Designing a Minibinder for a Flavin Reductase Like Domain-Containing Protein

The target is a flavin reductase like domain-containing protein from Alphaproteobacteria, and the sequence shown may be one domain of it. The binder is a minibinder of 85 residues. No laboratory measurement stands behind what follows: structures and binding effects alike are computational predictions, and whether any of these designs really binds is unknown.

Target sequence: MTHPIEAGLWREAMGGFLTGVTVVTTLSGDRIAGTAVNAFSAVSQSPPLLLVCLDRSSRSLEAIRSAGFFAVNILSETHMDVVRRFSSKSAEDRFQGVAHAPATTGAPVLTGSVAWFDCRVHAIHDGGDHEIVVGRVLELGSDKAAAPLAYHRGNIWCLNSREPVPEGRA

Starting design: GEEERRELEREFRETLRRLKELAEEMERVVEEGDGEEHRRRFRELFAEFREEMRRHAELANALGLPLIEVYKMIVKVNEKKYELE

How does the starting design sit? In the model, it lays helix 2, helix 3 and the loop between them against the target. Tyr71, in helix 3, is the busiest binder residue. It lies against the target's Leu27, Ile32, His100, Ala101, Pro102, Gly106 and Pro108, and it hydrogen-bonds to His100 and to the backbone of Ala101. Nearby, the binder's Lys72 forms a salt bridge with the target's Asp30, Ile74 meets Gly106, Val75 meets Phe69, and Asn78 hydrogen-bonds to the backbone of Thr104 and Thr105. From helix 2, Arg50 pairs with the target's Glu139 and also contacts Ala103 and Thr104, Phe46 touches Thr104, Met53 covers Pro102, Ala57 sits on Ala101, and Asn61 reaches Ala99 and the backbone of His100. The loop's Leu67 rests on His100, and Ile68, at the start of helix 3, meets Asp30. Each variant below is compared with the parent sequence, meaning the best design up to that point.

Problem: Tyr71Phe + Leu84Ile changes two positions in helix 3. The first substitution removes only a hydroxyl, and the second swaps one greasy side chain for another. Does Tyr71 need its hydroxyl?

Solution: Predicted binding is weaker, and the parent sequence stays. Phe71 keeps all of the tyrosine's packing against the target but loses the hydrogen bonds to His100 and the Ala101 backbone. Leu84 had only a faint contact with the target's Arg120, and Ile84 has none that lasts. The missing hydroxyl is a likely reason, though the pair was not separated.

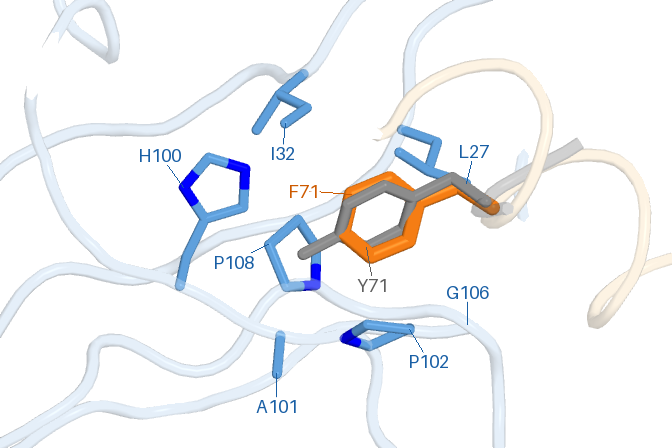
Close-up of Tyr71Phe, with the old side chain in gray, the new one in orange and the target's Leu27, Ile32, His100, Ala101, Pro102, Gly106 and Pro108 in blue. Dashes in these pictures mark polar contacts in a single prediction; the text follows the consensus of the predictions, so the two can differ.

Problem: Leu67Ser + Ile68Asn puts two small polar side chains where the loop runs into helix 3. Would this edge of the interface rather be polar?

Solution: This variant ranks lower, so it is not carried forward. Ser67 keeps only a slight touch on the target's His100, and Asn68 gives up Asp30 for a slight touch on Ile32. The binder's Arg54 gains a salt bridge with Glu139, but Asn78 loses its hydrogen bond to the Thr104 backbone. The lost greasy surface probably matters, though which substitution costs more is unknown.

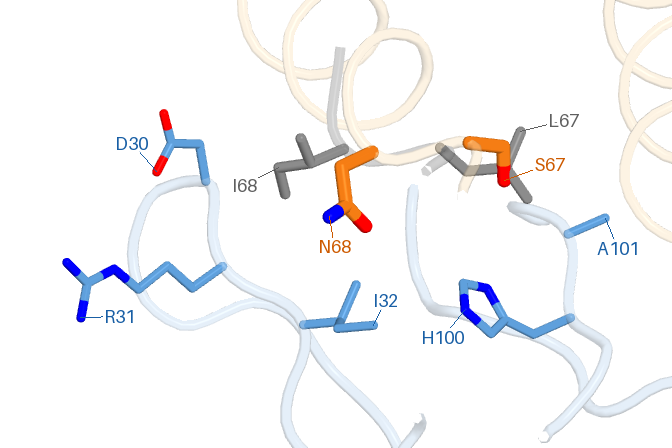
Close-up of Leu67Ser + Ile68Asn beside the target's Asp30, Arg31, Ile32, His100 and Ala101.

Problem: Arg50Tyr + Tyr71Ile takes a charge out of helix 2 and an aromatic ring out of helix 3. Can the interface hold with both altered?

Solution: Predicted affinity is far lower, and the parent sequence is kept. The model no longer places the binder reliably, so the new contacts cannot be read. What was at stake is clear: Arg50's salt bridge with the target's Glu139, and Tyr71's broad packing and hydrogen bonds. Isoleucine can make no side-chain hydrogen bond and tyrosine lacks arginine's positive charge, so either loss may contribute.

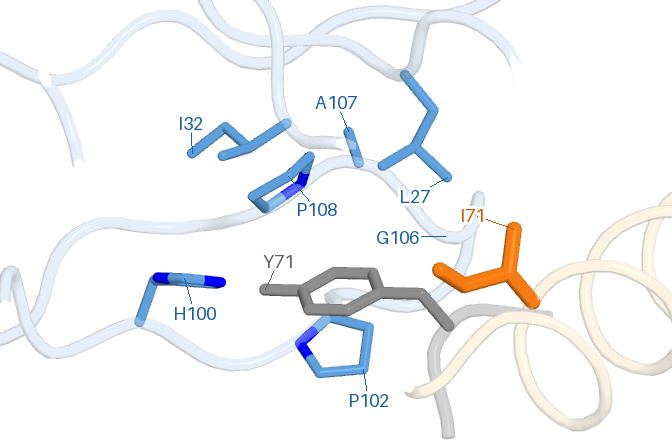
Close-up of Tyr71Ile with the target's Leu27, Ile32, His100, Pro102, Gly106, Ala107 and Pro108.

Problem: Ala57Pro + Ile74Tyr places a proline inside helix 2 and a large aromatic ring on helix 3. Is there room for both?

Solution: Much weaker binding is predicted, and the variant is dropped. Ala57 had rested on the target's Ala101 and Ile74 on Gly106, but no dependable arrangement replaces those contacts. Proline tends to disrupt a helix, which may be part of the trouble. The tyrosine's share cannot be told from this pair.

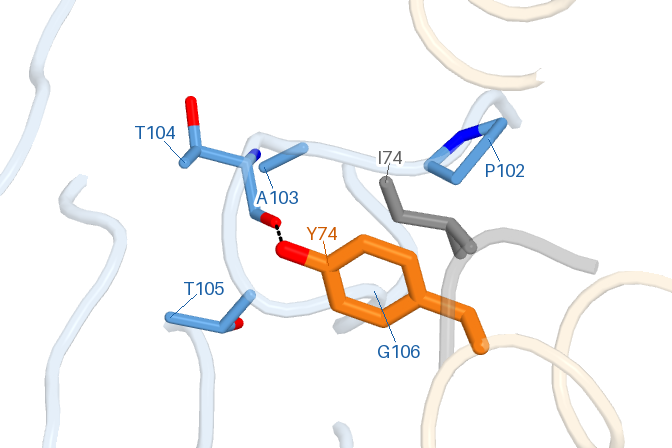
Close-up of Ile74Tyr near the target's Pro102, Ala103, Thr104, Thr105 and Gly106.

Problem: Leu67Phe + Tyr82Glu gives the loop an aromatic ring and puts a negative charge toward the end of helix 3. What might each find on the target?

Solution: Predicted binding is stronger, and this variant becomes the parent sequence. Phe67 stays on the target's His100, as Leu67 did, now with an aromatic face. Tyr82 had no steady partner, whereas Glu82 forms a salt bridge with Arg120. Ile68 also picks up contact with Ile32. Opposite charges offer a simple reason for the gain, but the two substitutions arrived together and share the credit.

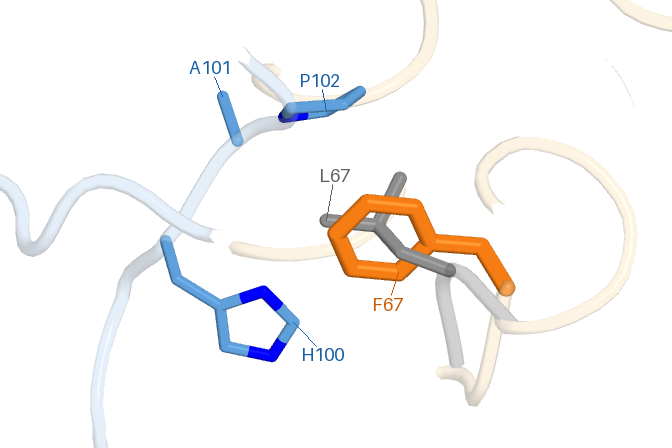
Close-up of Leu67Phe beside the target's His100, Ala101 and Pro102.

Problem: Phe67Tyr adds a single hydroxyl to the loop's new ring. Is a ring that can also hydrogen-bond better still?

Solution: The variant ranks far lower, and Phe67 remains. On paper Tyr67 looks richer, since it still covers the target's His100 and adds hydrogen bonds to that residue's side chain and backbone. Elsewhere, Arg50 loses its packing on Thr104 and Ile68 its contact with Ile32. These small losses hardly account for so large a drop, so the contacts leave it unexplained.

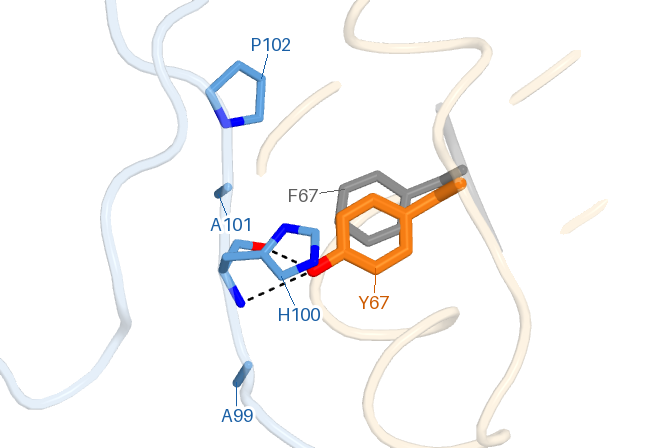
Close-up of Phe67Tyr with the target's Ala99, His100, Ala101 and Pro102.

Problem: Met53Gln + Asn78Phe makes helix 2 more polar at one point and helix 3 more greasy at another. Does either exchange suit its surroundings?

Solution: Predicted affinity is higher, and the parent sequence now carries both substitutions. Gln53 still covers the target's Pro102. Phe78 gives up Asn78's hydrogen bonds to the backbone of Thr104 and Thr105, but lies against both threonines and Leu138. Ile74 gains contact with Pro102, while Arg50 loses its packing on Thr104. The wider nonpolar surface of Phe78 may explain the gain, though Gln53 was not tested apart from it.

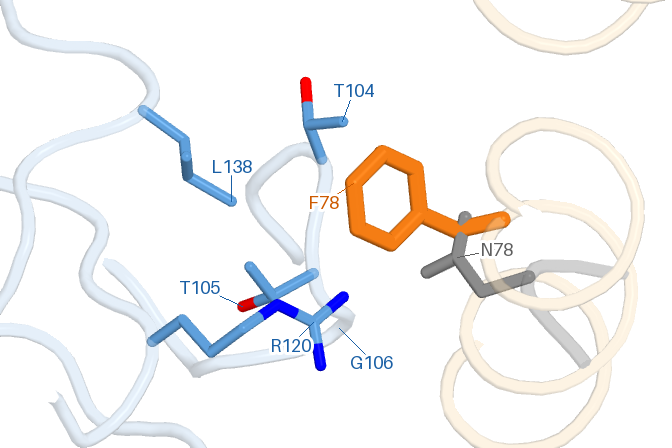
Close-up of Asn78Phe near the target's Thr104, Thr105, Gly106, Arg120 and Leu138.

Problem: Phe67Tyr + Phe78Asn changes both rings, one in the loop and one in helix 3. Can hydrogen bonds make up for aromatic surface?

Solution: Predicted binding is far weaker, so the parent sequence is unchanged. Tyr67 again bonds to the target's His100 and its backbone, and Asn78 again bonds to the backbone of Thr104 and Thr105. Gone is Phe78's cover over those threonines and Leu138. Since Phe67Tyr alone was already far weaker, this result cannot say how much Phe78 is worth.

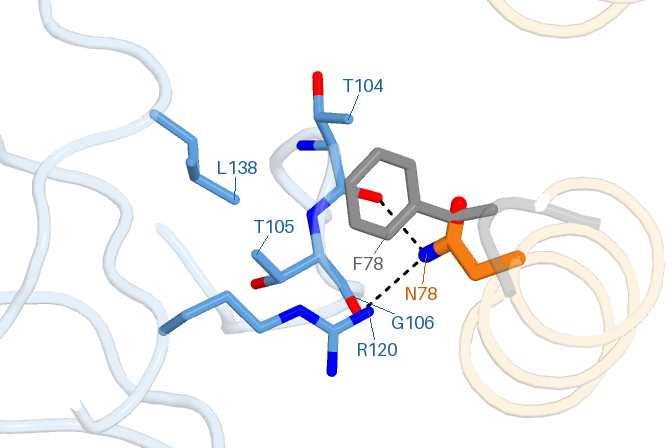
Close-up of Phe78Asn with the target's Thr104, Thr105, Gly106, Arg120 and Leu138.

Problem: Arg50Lys + Phe78Leu keeps a positive charge in helix 2 and a greasy side chain in helix 3. Is keeping the general character enough?

Solution: It ranks far below the parent sequence, which stays. Lys50 forms a salt bridge with the target's Glu139 and a hydrogen bond to Thr104, but loses Arg50's hydrogen bond to the Pro102 backbone and its contact with Ala103. Leu78 holds on to Thr105 alone, without Thr104 or Leu138. Leucine's smaller, nonaromatic side chain probably covers less, but the blame cannot be divided between the two.

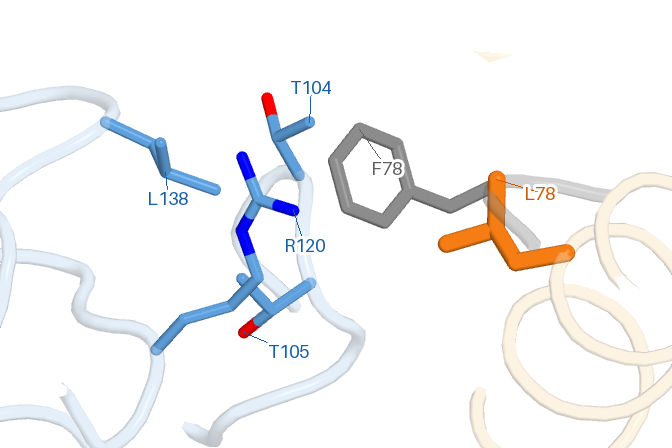
Close-up of Phe78Leu beside the target's Thr104, Thr105, Arg120 and Leu138.

Problem: Phe67Tyr + Ile68Trp alters neighbors where the loop meets helix 3, adding a hydroxyl and then a much larger ring. Can this corner take the bulk?

Solution: Much lower affinity is predicted, and neither substitution is kept. In the parent sequence, Phe67 covers the target's His100 and Ile68 touches Asp30 and Arg31. The variant has no trustworthy placement to compare. Tryptophan's size may be a burden, yet Phe67Tyr was far weaker by itself, so Trp68 cannot be judged here.

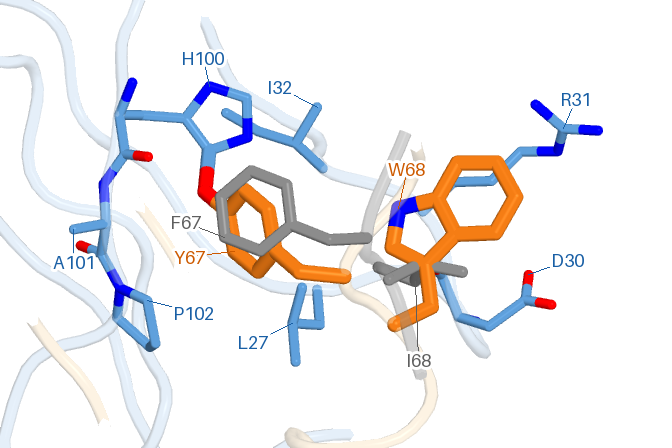
Close-up of Phe67Tyr + Ile68Trp near the target's Leu27, Asp30, Arg31, Ile32, His100, Ala101 and Pro102.

Problem: Ala57Leu + Phe67Met enlarges a small side chain in helix 2 and trades the loop's ring for a flexible chain. Does more grease on the helix help?

Solution: The variant is predicted to bind far more weakly, and the parent sequence stands. Leu57 reaches the target's Pro102 as well as Ala101, and Met67 still rests on His100. However, the binder's Asn61 loses both its contact with Ala99 and its hydrogen bond to the His100 backbone. Leucine's added bulk may disturb that neighborhood, though Met67 could also be responsible.

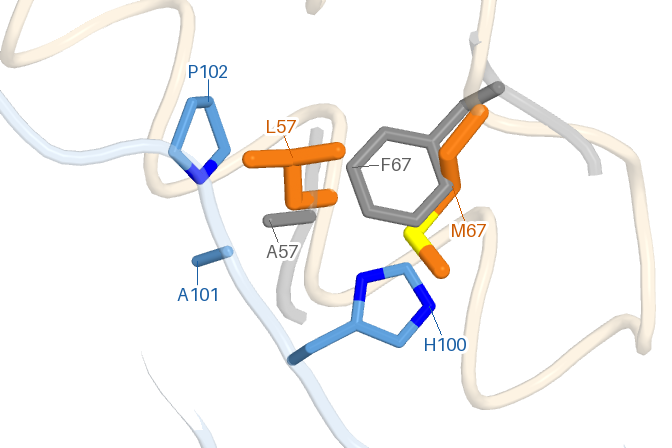
Close-up of Ala57Leu + Phe67Met with the target's His100, Ala101 and Pro102.

Problem: Phe46His replaces one ring in helix 2 with a smaller, more polar one. How much can depend on a residue near the rim?

Solution: A great deal, by this prediction: the variant ranks far lower, and Phe46 stays. In the parent sequence Phe46 makes only light contact with the target's Thr104, yet with His46 the model finds no reliable way to seat the binder. So slight a contact does not explain so large a loss.

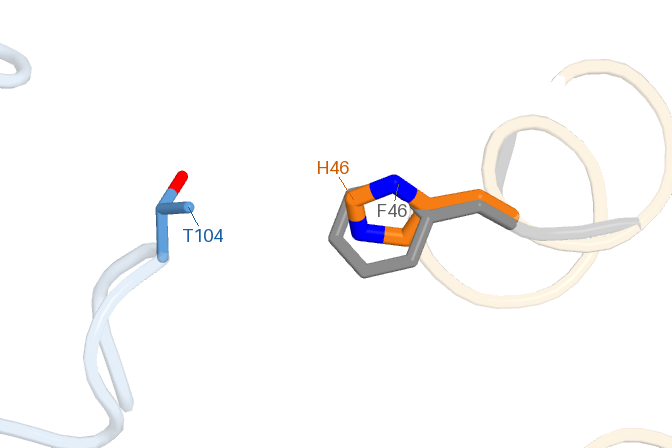
Close-up of Phe46His, laid onto the earlier design's pose, beside the target's Thr104.

Problem: Ile74Gln exchanges a greasy side chain in helix 3 for a polar one of similar reach. Should the middle of this helix stay nonpolar?

Solution: Predicted binding is stronger with glutamine, and Ile74Gln joins the parent sequence. Ile74 had been lying against the target's Pro102 and Thr104. Gln74 keeps both, adds Gly106, and hydrogen-bonds to the backbone of Thr104. As the only substitution here, it earns the credit, and the likely reason is that its polar end can make a bond isoleucine cannot.

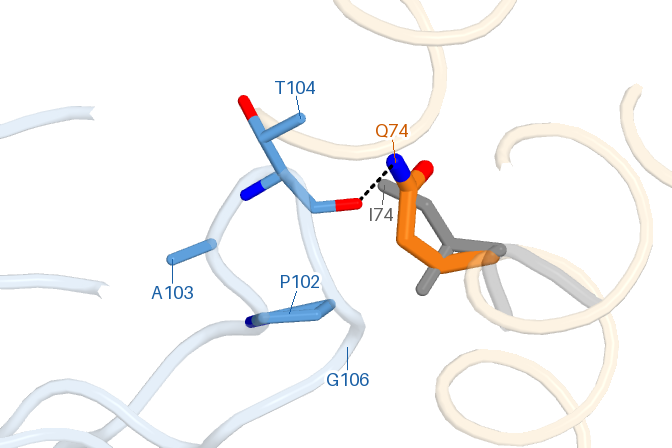
Close-up of Ile74Gln near the target's Pro102, Ala103, Thr104 and Gly106.

Problem: Ala57Leu + Gln74Tyr puts larger side chains on both helices. Could a ring at position 74 now find a place?

Solution: Predicted affinity falls sharply, and the parent sequence keeps Ala57 and Gln74. Those two held the target's Ala101 and the stretch of Pro102, Thr104 and Gly106, including the bond to the Thr104 backbone. No confident arrangement appears for their replacements. Added bulk on both helices is a plausible cause, but the variant does not show which side chain matters more.

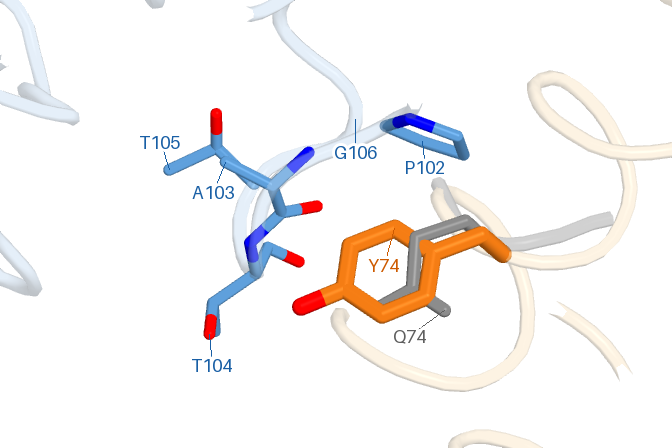
Close-up of Gln74Tyr, laid onto the earlier design's pose, with the target's Pro102, Ala103, Thr104, Thr105 and Gly106.

Problem: Gln53Glu + Ala57Trp brings a negative charge and a very large ring to helix 2. Will this helix accept either?

Solution: The variant ranks far lower, and the parent sequence is retained. Gln53 had covered the target's Pro102 and Ala57 had sat on Ala101, whereas the modelled complex with Glu53 and Trp57 is too uncertain to interpret. Tryptophan is far larger than alanine, which may be the obstacle, but the new charge was not tested separately.

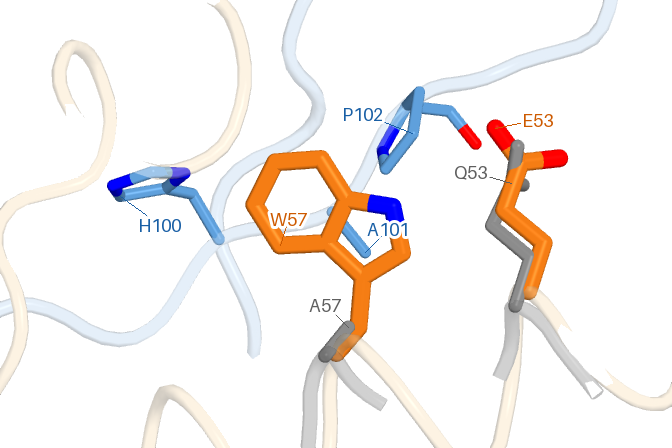
Close-up of Gln53Glu + Ala57Trp, laid onto the earlier design's pose, beside the target's His100, Ala101 and Pro102.

The best design overall is therefore the parent sequence that carries Met53Gln, Leu67Phe, Ile74Gln, Asn78Phe and Tyr82Glu. It ranks far higher than the starting design, and its interface is modelled with confidence.

Final design: GEEERRELEREFRETLRRLKELAEEMERVVEEGDGEEHRRRFRELFAEFREEQRRHAELANALGLPFIEVYKMQVKVFEKKEELE

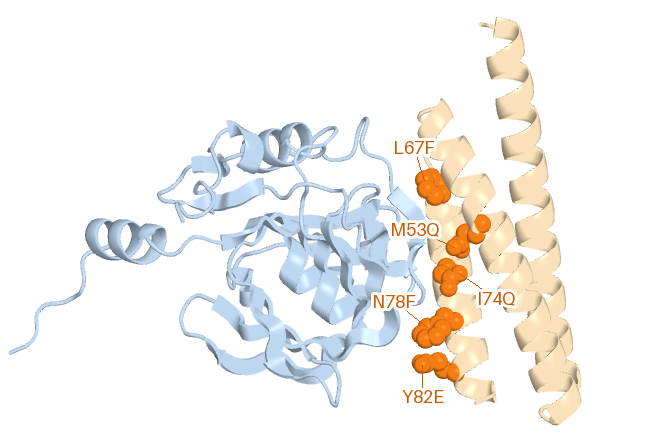
The whole final complex, with the target in pale blue, the binder in pale orange and the side chains that differ from the start shown as orange spheres.

What does this target want from a binder? The predictions favor a center built on Tyr71, whose ring covers the target's Leu27, Ile32 and the His100 to Pro102 stretch while its hydroxyl hydrogen-bonds. Both replacements there ranked lower, each alongside a second substitution. Beside it, position 74 favors glutamine, which can both touch the target and bond to the Thr104 backbone. Tyrosine there fared badly twice, though always with a change at position 57.

Position 67 favors a plain phenylalanine over the target's His100. Tyrosine ranks far lower even alone, despite its extra hydrogen bonds, which warns against counting bonds as proof of improvement. Position 78 appears to favor a broad aromatic side chain against Thr104, Thr105 and Leu138, although every test there came with a partner. Glu82 suits the positive charge of the target's Arg120, and Lys72 matches the negative charge of Asp30, though Lys72 itself was never varied.

On helix 2, the predictions favor keeping Ala57 small: proline, leucine and tryptophan all came with far weaker predicted binding, but never alone. Arg50 and Phe46 are best left in place, even though the contacts do not explain why Phe46 matters so much. Gln53 is acceptable over Pro102, while glutamate there remains doubtful. Above all, avoid crowding the helices, and avoid trading the loop's greasy contact with His100 for small polar side chains.